# Swapping side chains on a minibinder for a phage repressor-like protein

The surface this binder covers is built mainly from helices, with exposed phenylalanine, isoleucine and valine side chains lying among charged residues. It belongs to a bacteriophage CI repressor N-terminal domain-containing protein from Pseudoalteromonas.

Target sequence, possibly one domain of the protein: MTTDTLKKVDIERAAKKLKDEFGVTSERALSLAMGLSQSAFLNAMNRGSLPYEGIVRACVERGISLDSIFGLQQKHVYSNQLNEPTPKFLHSEEFKNEFIHIDTLVESIMDEVVTKTDLPVERLLAVRKSLRPILVDAAIEYDCDHAIVNAIARSSLKLV

Starting design, a minibinder of 69 residues: SEEEEEEEEEEEELEIALEALEEVEEEYEGFSPREIIKILLHILSELVSRRVYDIMYDLILEFMERYSQ

A model of the two together, with the target as the first chain:
């Protein structure tokens, strides 16, 4: 078994894991998602390498573990003990605002739907516990579309 | 008493939720930002007590600020 063969498998595996983490399907899209030139991954892989400096920076910024990308191979893969702080600057206001937006939407719709039902208080607590995860998933899937999430809430309430 | 049972249930709820948040804080590097948001929202979805919900909401926001900075 040659060193070049093992390196190729590791490079392809790492690139696949990175595409999964960044939600893209091509090396061009991956390069752009990492703030690199669109040919960065293809050029590096053609040389039997990866754009390691860009990968480390992007993973640190997004809080992606280098072990999750390069792990399973022993030695010379960093543990997740980087000196750099977690990525505090990437998407700072967007990340927090997205959480608040989803929670606010879900709670508002749940209040609208549950308040209109004629259920005893004991049942409302159980219904809320059953309904909320459904609405959270719907809000994420449909980009917080109020009409769609509300329709799902009403349909789900009939089933509970 | 009913008050003691409710307090014990709230304390157990809080303990479970805190453990779940600690797991996220230790392992968030293995998740995308969207996955982290989903996990954090689901922690809140498990809570019946409004008091525990409010406590965890504040703790989650503090985590989000540290993560986002």
């Amino acid at each position: 078994m040659t060193t070049d063969t093992l390196k190729k498998v590791d490079i392809e595996r790492a690139a696949k894991k990175l595409k999964d983490e960044f939600g893209v399907t091509s090396e061009r899209a991956l390069s752009l998602a990492m703030g690199l030139s669109q040919s960065a991954f293809l050029n590096a892989m053609n040389r039997g390498s990866l754009p390691y400096e860009g990968i480390v920076r992007a993973c640190v910024e997004r809080g992606i573990s280098l072990d999750s990308i390069f792990g399973l191979q022993q030695k010379h893969v960093y543990s997740n003990q980087l000196n750099e702080p977690t990525p505090k600057f990437l998407h700072s206001e967007e990340f927090k605002n997205e959480f608040i937006h989803i929670d606010t939407l879900v709670e508002s719709i749940m209040d609208e739907v549950v308040t209109k039902t004629d259920l005893p208080v004991e049942r409302l607590l159980a219904v809320r516990k059953s309904l909320r995860p459904i609405l959270v998933d719907a809000a994420i899937e449909y980009d917080c579309d109020h009409a769609i999430v509300n329709a799902i809430a009403r349909s789900s309430l009939k089933l509970v | 008493s009913e008050e003691e049972e409710e307090e014990e249930e709230e304390e157990e709820e809080l303990e479970i939720a805190l453990e779940a948040l600690e797991e996220v804080e230790e392992e968030y590097e293995g998740f995308s930002p969207r996955e982290i948001i989903k996990i954090l929202l689901h922690i809140l979805s498990e809570l019946v007590s409004r008091r525990v919900y409010d406590i965890m909401y504040d703790l989650i926001l503090e985590f989000m600020e540290r993560y986002s900075q």

Every structure and outcome here is computed by a predictive model, and none is measured in an experiment. Each candidate is made from the best design so far, called the reference, and compared with it. Below, residues numbered up to 69 are the binder's, and higher numbers are the target's.

## Lys38→Asn and Leu61→Phe

Problem: Lys38, in the binder's second helix, forms a salt bridge with target Asp137 and touches Ile140. Leu61, in the third helix, rests on Phe99 and Ile100. What happens with asparagine at 38 and phenylalanine at 61?

Solution: The result is a large predicted loss, with no reliable placement of the binder. Removing the charge or crowding Phe99 could be responsible, but the pair cannot tell us which.

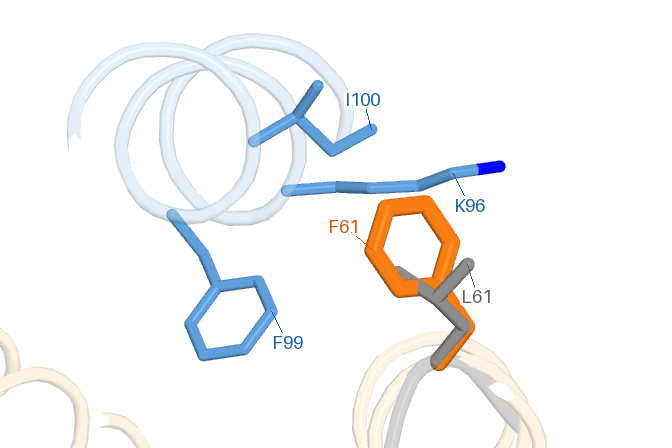
Leu61→Phe is laid onto the earlier pose, with the old side chain gray, the new one orange, and target Lys96, Phe99 and Ile100 blue. The close-ups each come from a single predicted structure, whose polar contacts are dashed; only those that persist from model to model count as bonds in the text.

## Leu44→Val and Glu46→Gln

Problem: In the second helix, Leu44 lies against target Phe99, while Glu46 grazes Lys129. How do valine and glutamine compare?

Solution: This candidate is a far poorer predicted binder and finds no convincing pose. Valine is shorter and less suited to helices, and glutamine gives up a negative charge near Lys129, so either may contribute.

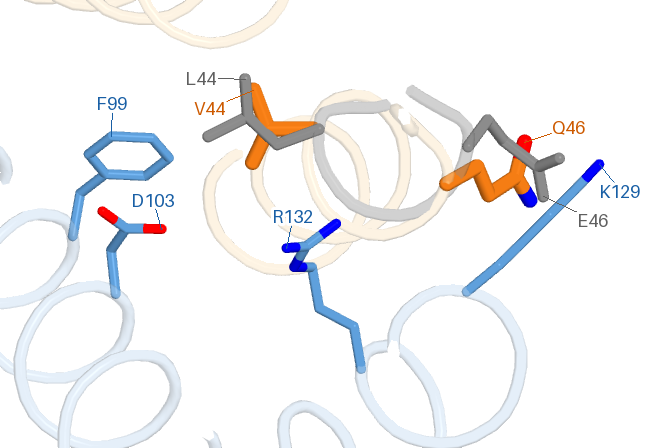
Leu44→Val and Glu46→Gln appear with target Phe99, Asp103, Lys129 and Arg132.

## Tyr57→Glu and Arg66→Trp

Problem: Along the third helix, Tyr57 contacts target Phe99 and Asp103, and Arg66 only brushes Lys88. What follows when they become glutamate and tryptophan?

Solution: The pair is predicted to be very harmful, leaving the pose uncertain. Glutamate plausibly loses ring packing and repels Asp103, although the tryptophan may share the blame.

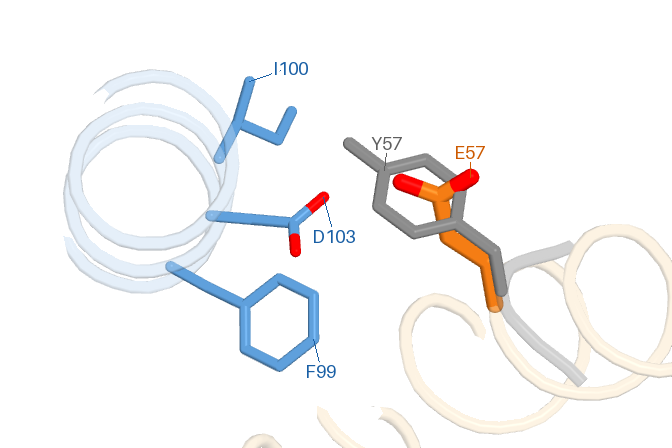
Tyr57→Glu is shown beside target Phe99, Ile100 and Asp103.

## Arg50→Ser and Glu65→Phe

Problem: In the third helix, Arg50 sits near the likewise positive target Arg128, and Glu65 forms a salt bridge with Lys96. What is the net effect of serine and phenylalanine?

Solution: It is a predicted loss. Neither new residue holds a steady contact, and Leu41 loses its backbone hydrogen bond with Arg132. His42 also parts from Val136, and Tyr57 from Asp103. Breaking the salt bridge may outweigh any relief from repulsion.

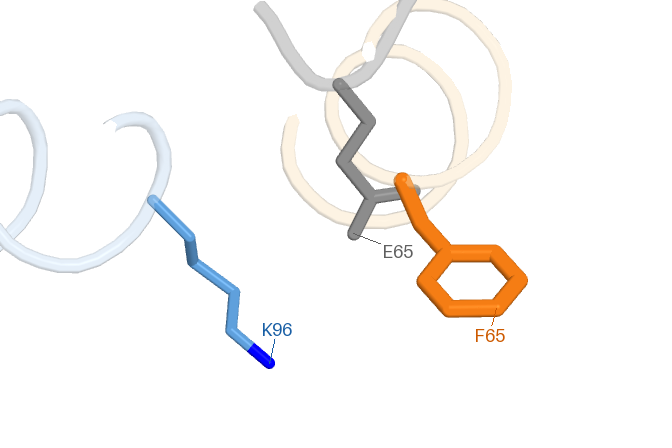
Glu65→Phe is drawn with target Lys96.

## Leu41→Gly

Problem: Leu41, in the second helix, nestles among target Phe99, Ile102, Asp103 and Val136 and has a backbone hydrogen bond with Arg132. How does glycine fare there?

Solution: This single swap brings a large predicted loss, and no dependable pose emerges. Glycine probably empties a mostly nonpolar pocket while loosening the helix.

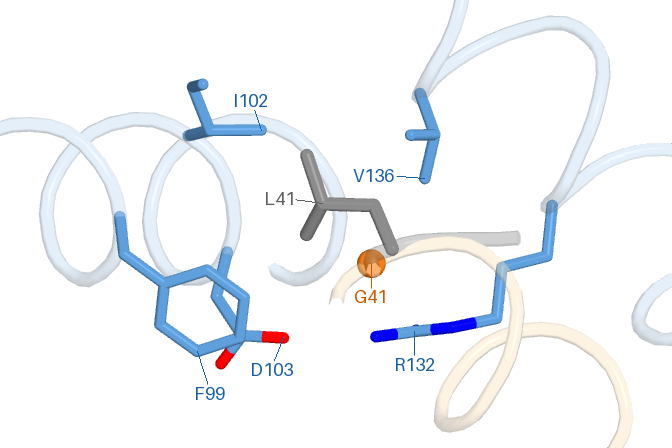
Leu41→Gly is seen among target Phe99, Ile102, Asp103, Arg132 and Val136.

## His42→Tyr

Problem: His42, in the second helix, leans on target Pro133 and Val136 and hydrogen-bonds to Asp137. What does tyrosine do in its place?

Solution: It gives a predicted gain, and this candidate becomes the reference. Tyr42 keeps the same partners, so the contacts alone do not explain the difference. Its larger ring may cover the nonpolar surface better while still donating a hydrogen bond.

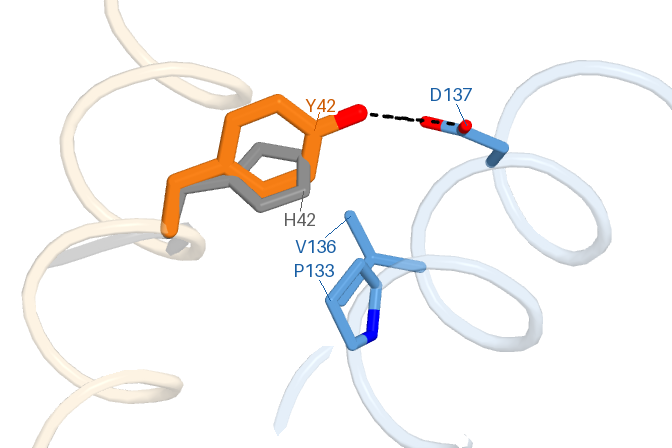
His42→Tyr is shown near target Pro133, Val136 and Asp137, with the old binder laid onto the new pose.

## Arg34→Tyr

Problem: In the current reference, Arg34 of the second helix forms a salt bridge with target Glu98. What comes of swapping it for tyrosine?

Solution: Predicted binding is about the same, so the reference stays. Tyr34 lies against His76 and Glu98, the binder shifts, and Leu44 leaves Phe99. New packing may roughly offset what is lost.

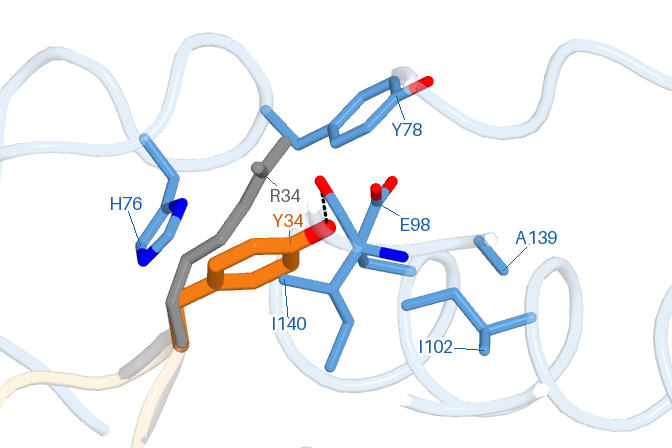
Arg34→Tyr appears with target residues including His76, Glu98 and Ile140, the old binder overlaid on the new pose.

## Asp58→His

Problem: Asp58, in the third helix, has no lasting contact with the target. Does a histidine there matter?

Solution: The swap is predicted to be harmful. His58 makes no lasting contact either, yet the pose moves. The contacts offer no explanation, though an indirect effect on the binder's charge or shape is possible.

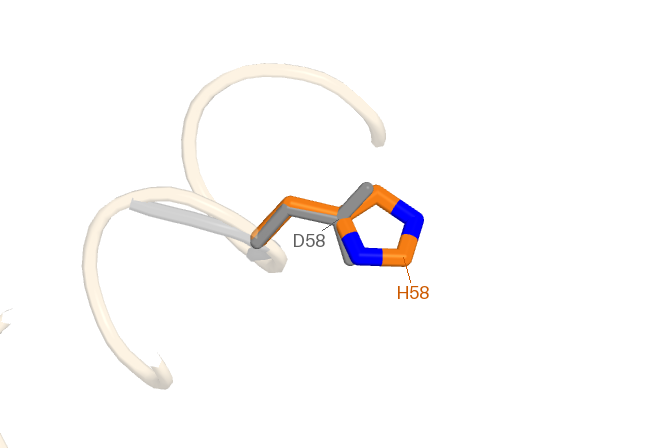
Asp58→His is shown with the old binder laid onto the new pose and no target residue near enough to draw.

## Leu41→Tyr and Leu61→Trp

Problem: Leu41 occupies the pocket between target Phe99 and Val136, while Leu61 touches Lys96, Phe99 and Ile100. How do tyrosine and tryptophan perform at these sites?

Solution: They make a much poorer predicted binder, which cannot be placed with confidence. Both rings may be too bulky for spaces that fit leucine, though their effects are not separated.

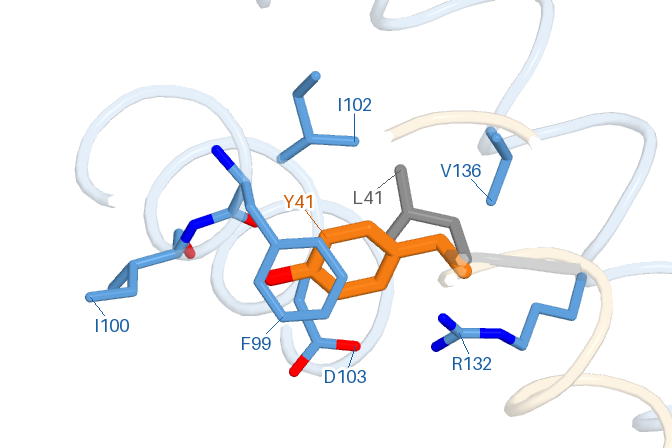
Leu41→Tyr is laid onto the earlier pose among target residues including Phe99, Ile102 and Val136.

## Arg34→Met and Ser68→Ala

Problem: Arg34 pairs with target Glu98. Ser68, at the end of the third helix, touches Ser92 and hydrogen-bonds to its backbone. What results from methionine and alanine?

Solution: Together they are predicted to be helpful, and both enter the reference. Met34 rests on Ile140, and Ala68 stays against Ser92 without the hydrogen bond. Methionine suits a nonpolar neighbor and alanine favors helices, so either could supply the gain.

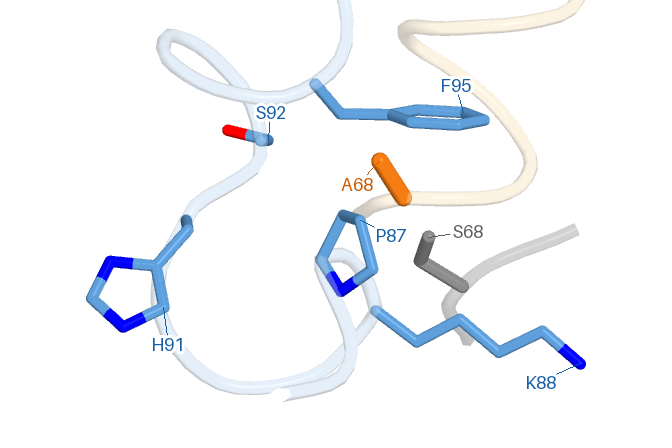
Ser68→Ala is drawn with target residues including His91, Ser92 and Phe95.

## Leu41→Phe

Problem: Leu41 still contacts target Phe99, Ile102, Asp103 and Val136. What if it becomes phenylalanine, another hydrophobic residue?

Solution: Predicted binding falls sharply, and the model settles on no clear pose. Since glycine also fares badly, the pocket appears to select for size and shape as well as hydrophobicity.

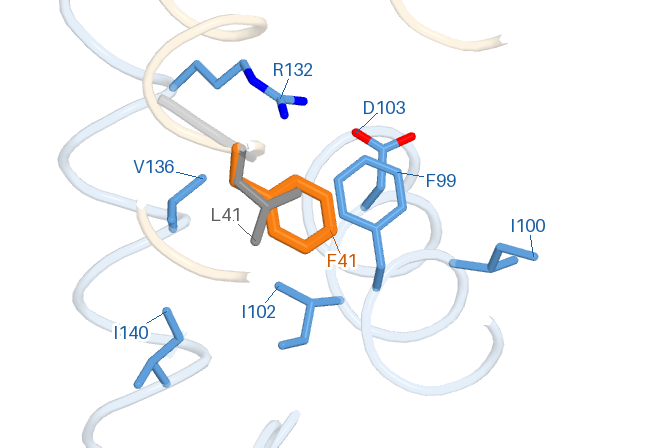
Leu41→Phe is overlaid on the earlier pose, with target Phe99, Ile102, Asp103 and Val136 among its neighbors.

## Ile37→Arg and Tyr42→Leu

Problem: Ile37, in the second helix, sits against target Phe95, Glu98 and Phe99. Tyr42 covers Pro133 and Val136 and hydrogen-bonds to Asp137. How do arginine and leucine change matters?

Solution: A large predicted loss follows, without a trustworthy pose. Arginine could bury a charge beside the phenylalanines, and leucine's side chain cannot hydrogen-bond to Asp137. Either or both may be at fault.

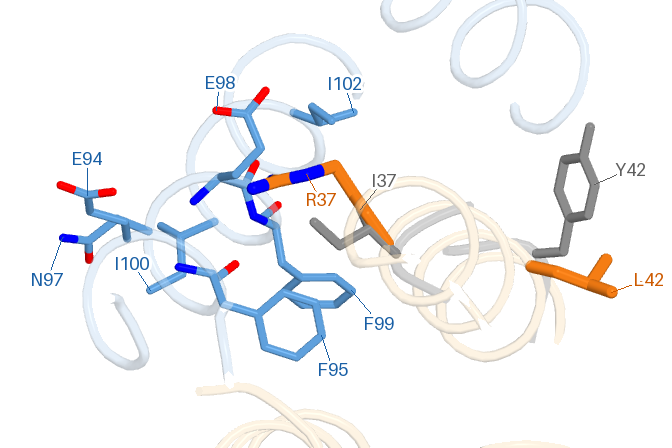
The Ile37→Arg and Tyr42→Leu candidate is laid onto the earlier pose, with target residues including Phe95, Glu98 and Phe99.

## Lys38→Arg and Tyr67→Val

Problem: Lys38 bridges to target Asp137 and touches Ile140. Tyr67, late in the third helix, has no stable contact in this reference. What do arginine and valine bring?

Solution: This candidate is a better predicted binder and takes over as the reference. Arg38 keeps both of lysine's contacts, and Val67 just reaches Phe95. Arginine's broad charged group may engage Asp137 more effectively, but neither swap is tested alone.

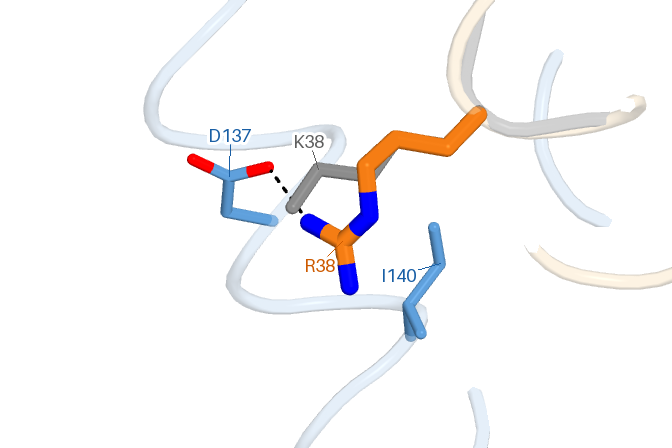
Lys38→Arg appears beside target Asp137 and Ile140, with the old binder laid onto the new pose.

## Arg38→Trp

Problem: Arg38 now holds the salt bridge to target Asp137 and lies along Ile140. How does tryptophan compare?

Solution: It produces a predicted loss. Trp38 touches both partners and hydrogen-bonds to Asp137, but the salt bridge is gone. Positive charge seems to matter here, which also fits the earlier candidate carrying asparagine.

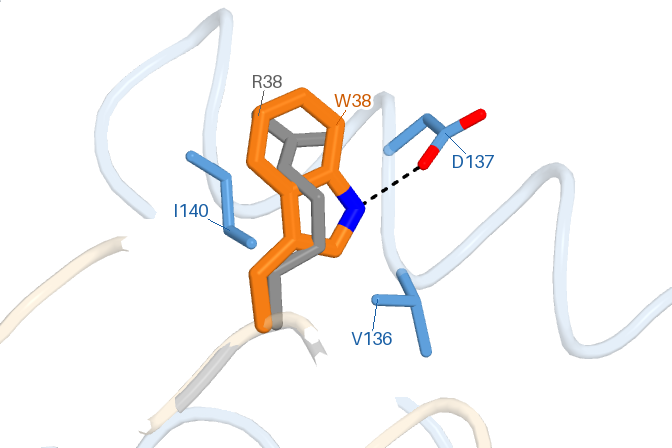
Arg38→Trp is shown with target Val136, Asp137 and Ile140.

## Leu41→Gly and Val48→Glu

Problem: Leu41 fills its pocket beside target Phe99, and Val48, in the loop after the second helix, touches Leu125. What happens with glycine and glutamate?

Solution: The combination is predicted to be harmful. Gly41 retains only the backbone hydrogen bond with Arg132, while Glu48 forms a salt bridge with Lys129. That bridge apparently cannot repay the lost packing. The loss is milder than for glycine alone, but the reference has also changed since then.

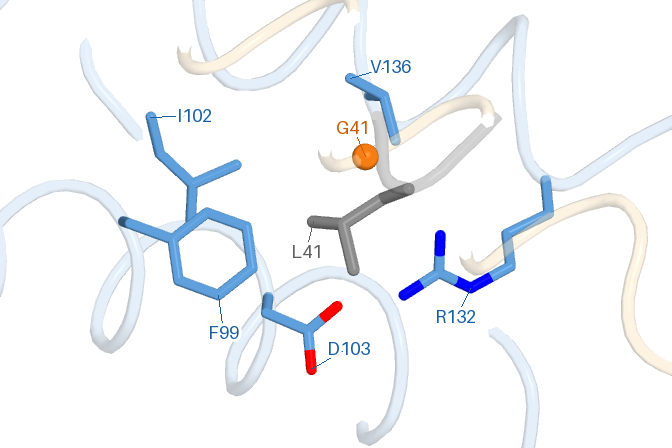
Leu41→Gly is drawn amid target Phe99, Ile102, Asp103, Arg132 and Val136.

## Val48→Glu

Problem: With Leu41 in place, what does glutamate do instead of Val48, which rests on target Leu125?

Solution: The swap is predicted to be harmless but brings no gain, so the reference stands. Glu48 only skims Leu125 and Lys129, and Ser45 loses its packing against Pro133. This points to glycine as the cause of the preceding loss.

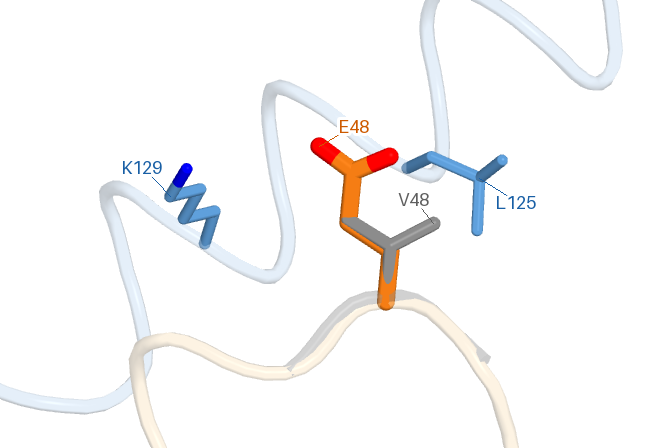
Val48→Glu is seen with target Leu125 and Lys129.

## Tyr57→Phe

Problem: Tyr57 lies against target Phe99 and Asp103. What is the effect of phenylalanine, which lacks its hydroxyl?

Solution: Predicted binding is essentially unchanged, and the reference keeps tyrosine. Phe57 touches the same residues, suggesting that the ring does the work. That agrees with the loss for the candidate carrying glutamate here.

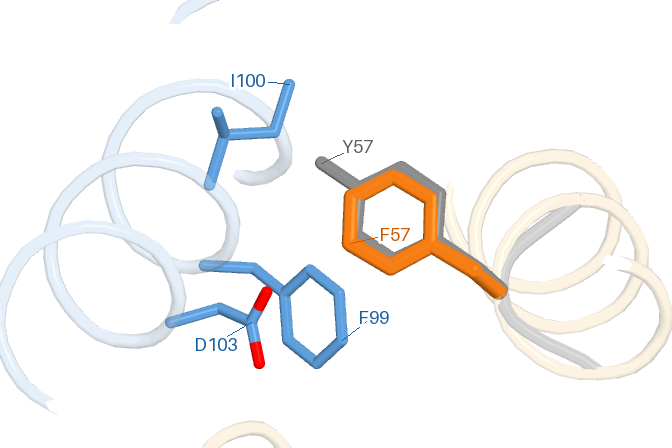
Tyr57→Phe appears with target Phe99, Ile100 and Asp103, the old binder overlaid on the new pose.

## Ser32→Gly and Leu61→Glu

Problem: Ser32, in the loop before the second helix, makes no persistent target contact. Leu61 touches target Lys96, Phe99 and Ile100. How do glycine and glutamate fare?

Solution: They yield a poorer predicted binder. Gly32 gains no contact, Glu61 touches only Lys96, and Tyr53 loses its hydrogen bond to Arg132. Lost nonpolar packing at 61 is the likelier cause, although a more flexible loop could contribute.

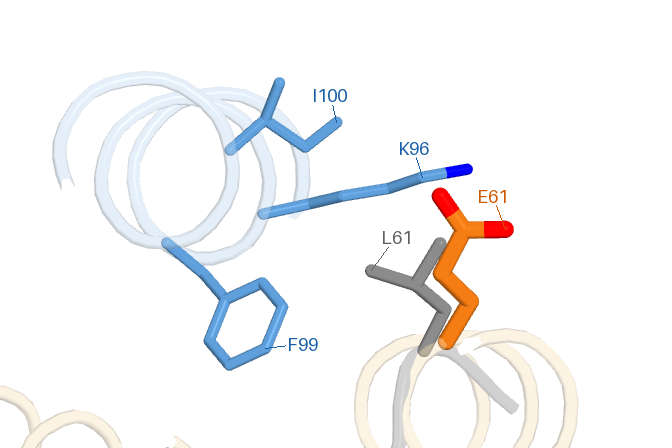
Leu61→Glu is shown beside target Lys96, Phe99 and Ile100.

## The final design

The best design is the reference established by Lys38→Arg and Tyr67→Val, which also carries His42→Tyr, Arg34→Met and Ser68→Ala. It is a far better predicted binder than the start, with a confidently modelled interface.

Final sequence: SEEEEEEEEEEEELEIALEALEEVEEEYEGFSPMEIIRILLYILSELVSRRVYDIMYDLILEFMERVAQ

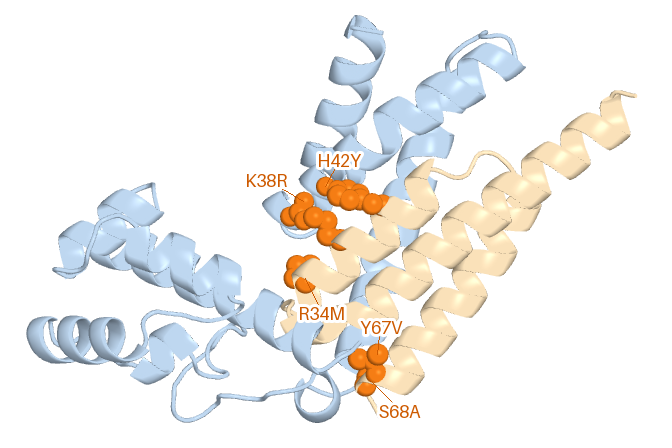
The whole final complex shows the target in pale blue and the binder in pale orange, with side chains that differ from the start as orange spheres.

## What this target wants from a binder

The predictions favor a nonpolar face around target Phe95 and Phe99, supplied by binder Ile36, Ile37, Leu40, Leu41, Leu44, Tyr57, Ile60, Leu61 and Met64. The clearest preference is for leucine at 41, where both glycine and phenylalanine bring large predicted losses. Position 57 accepts tyrosine or phenylalanine. Ile37, Leu44 and Leu61 look worth keeping, though that evidence comes from paired swaps.

Around this core, the predictions favor tyrosine at 42 and a positive side chain at 38, both engaging target Asp137. The final model also has Ser45 and Tyr53 hydrogen-bonding to Arg132, and Glu65 pairing with Lys96. Methionine at 34 and alanine at 68 are favored as a pair, and position 48 tolerates glutamate.

The changes to avoid, by these predictions, are emptying or overfilling the pocket at 41, putting charges into the nonpolar face, and giving up the salt bridges to target Asp137 and Lys96.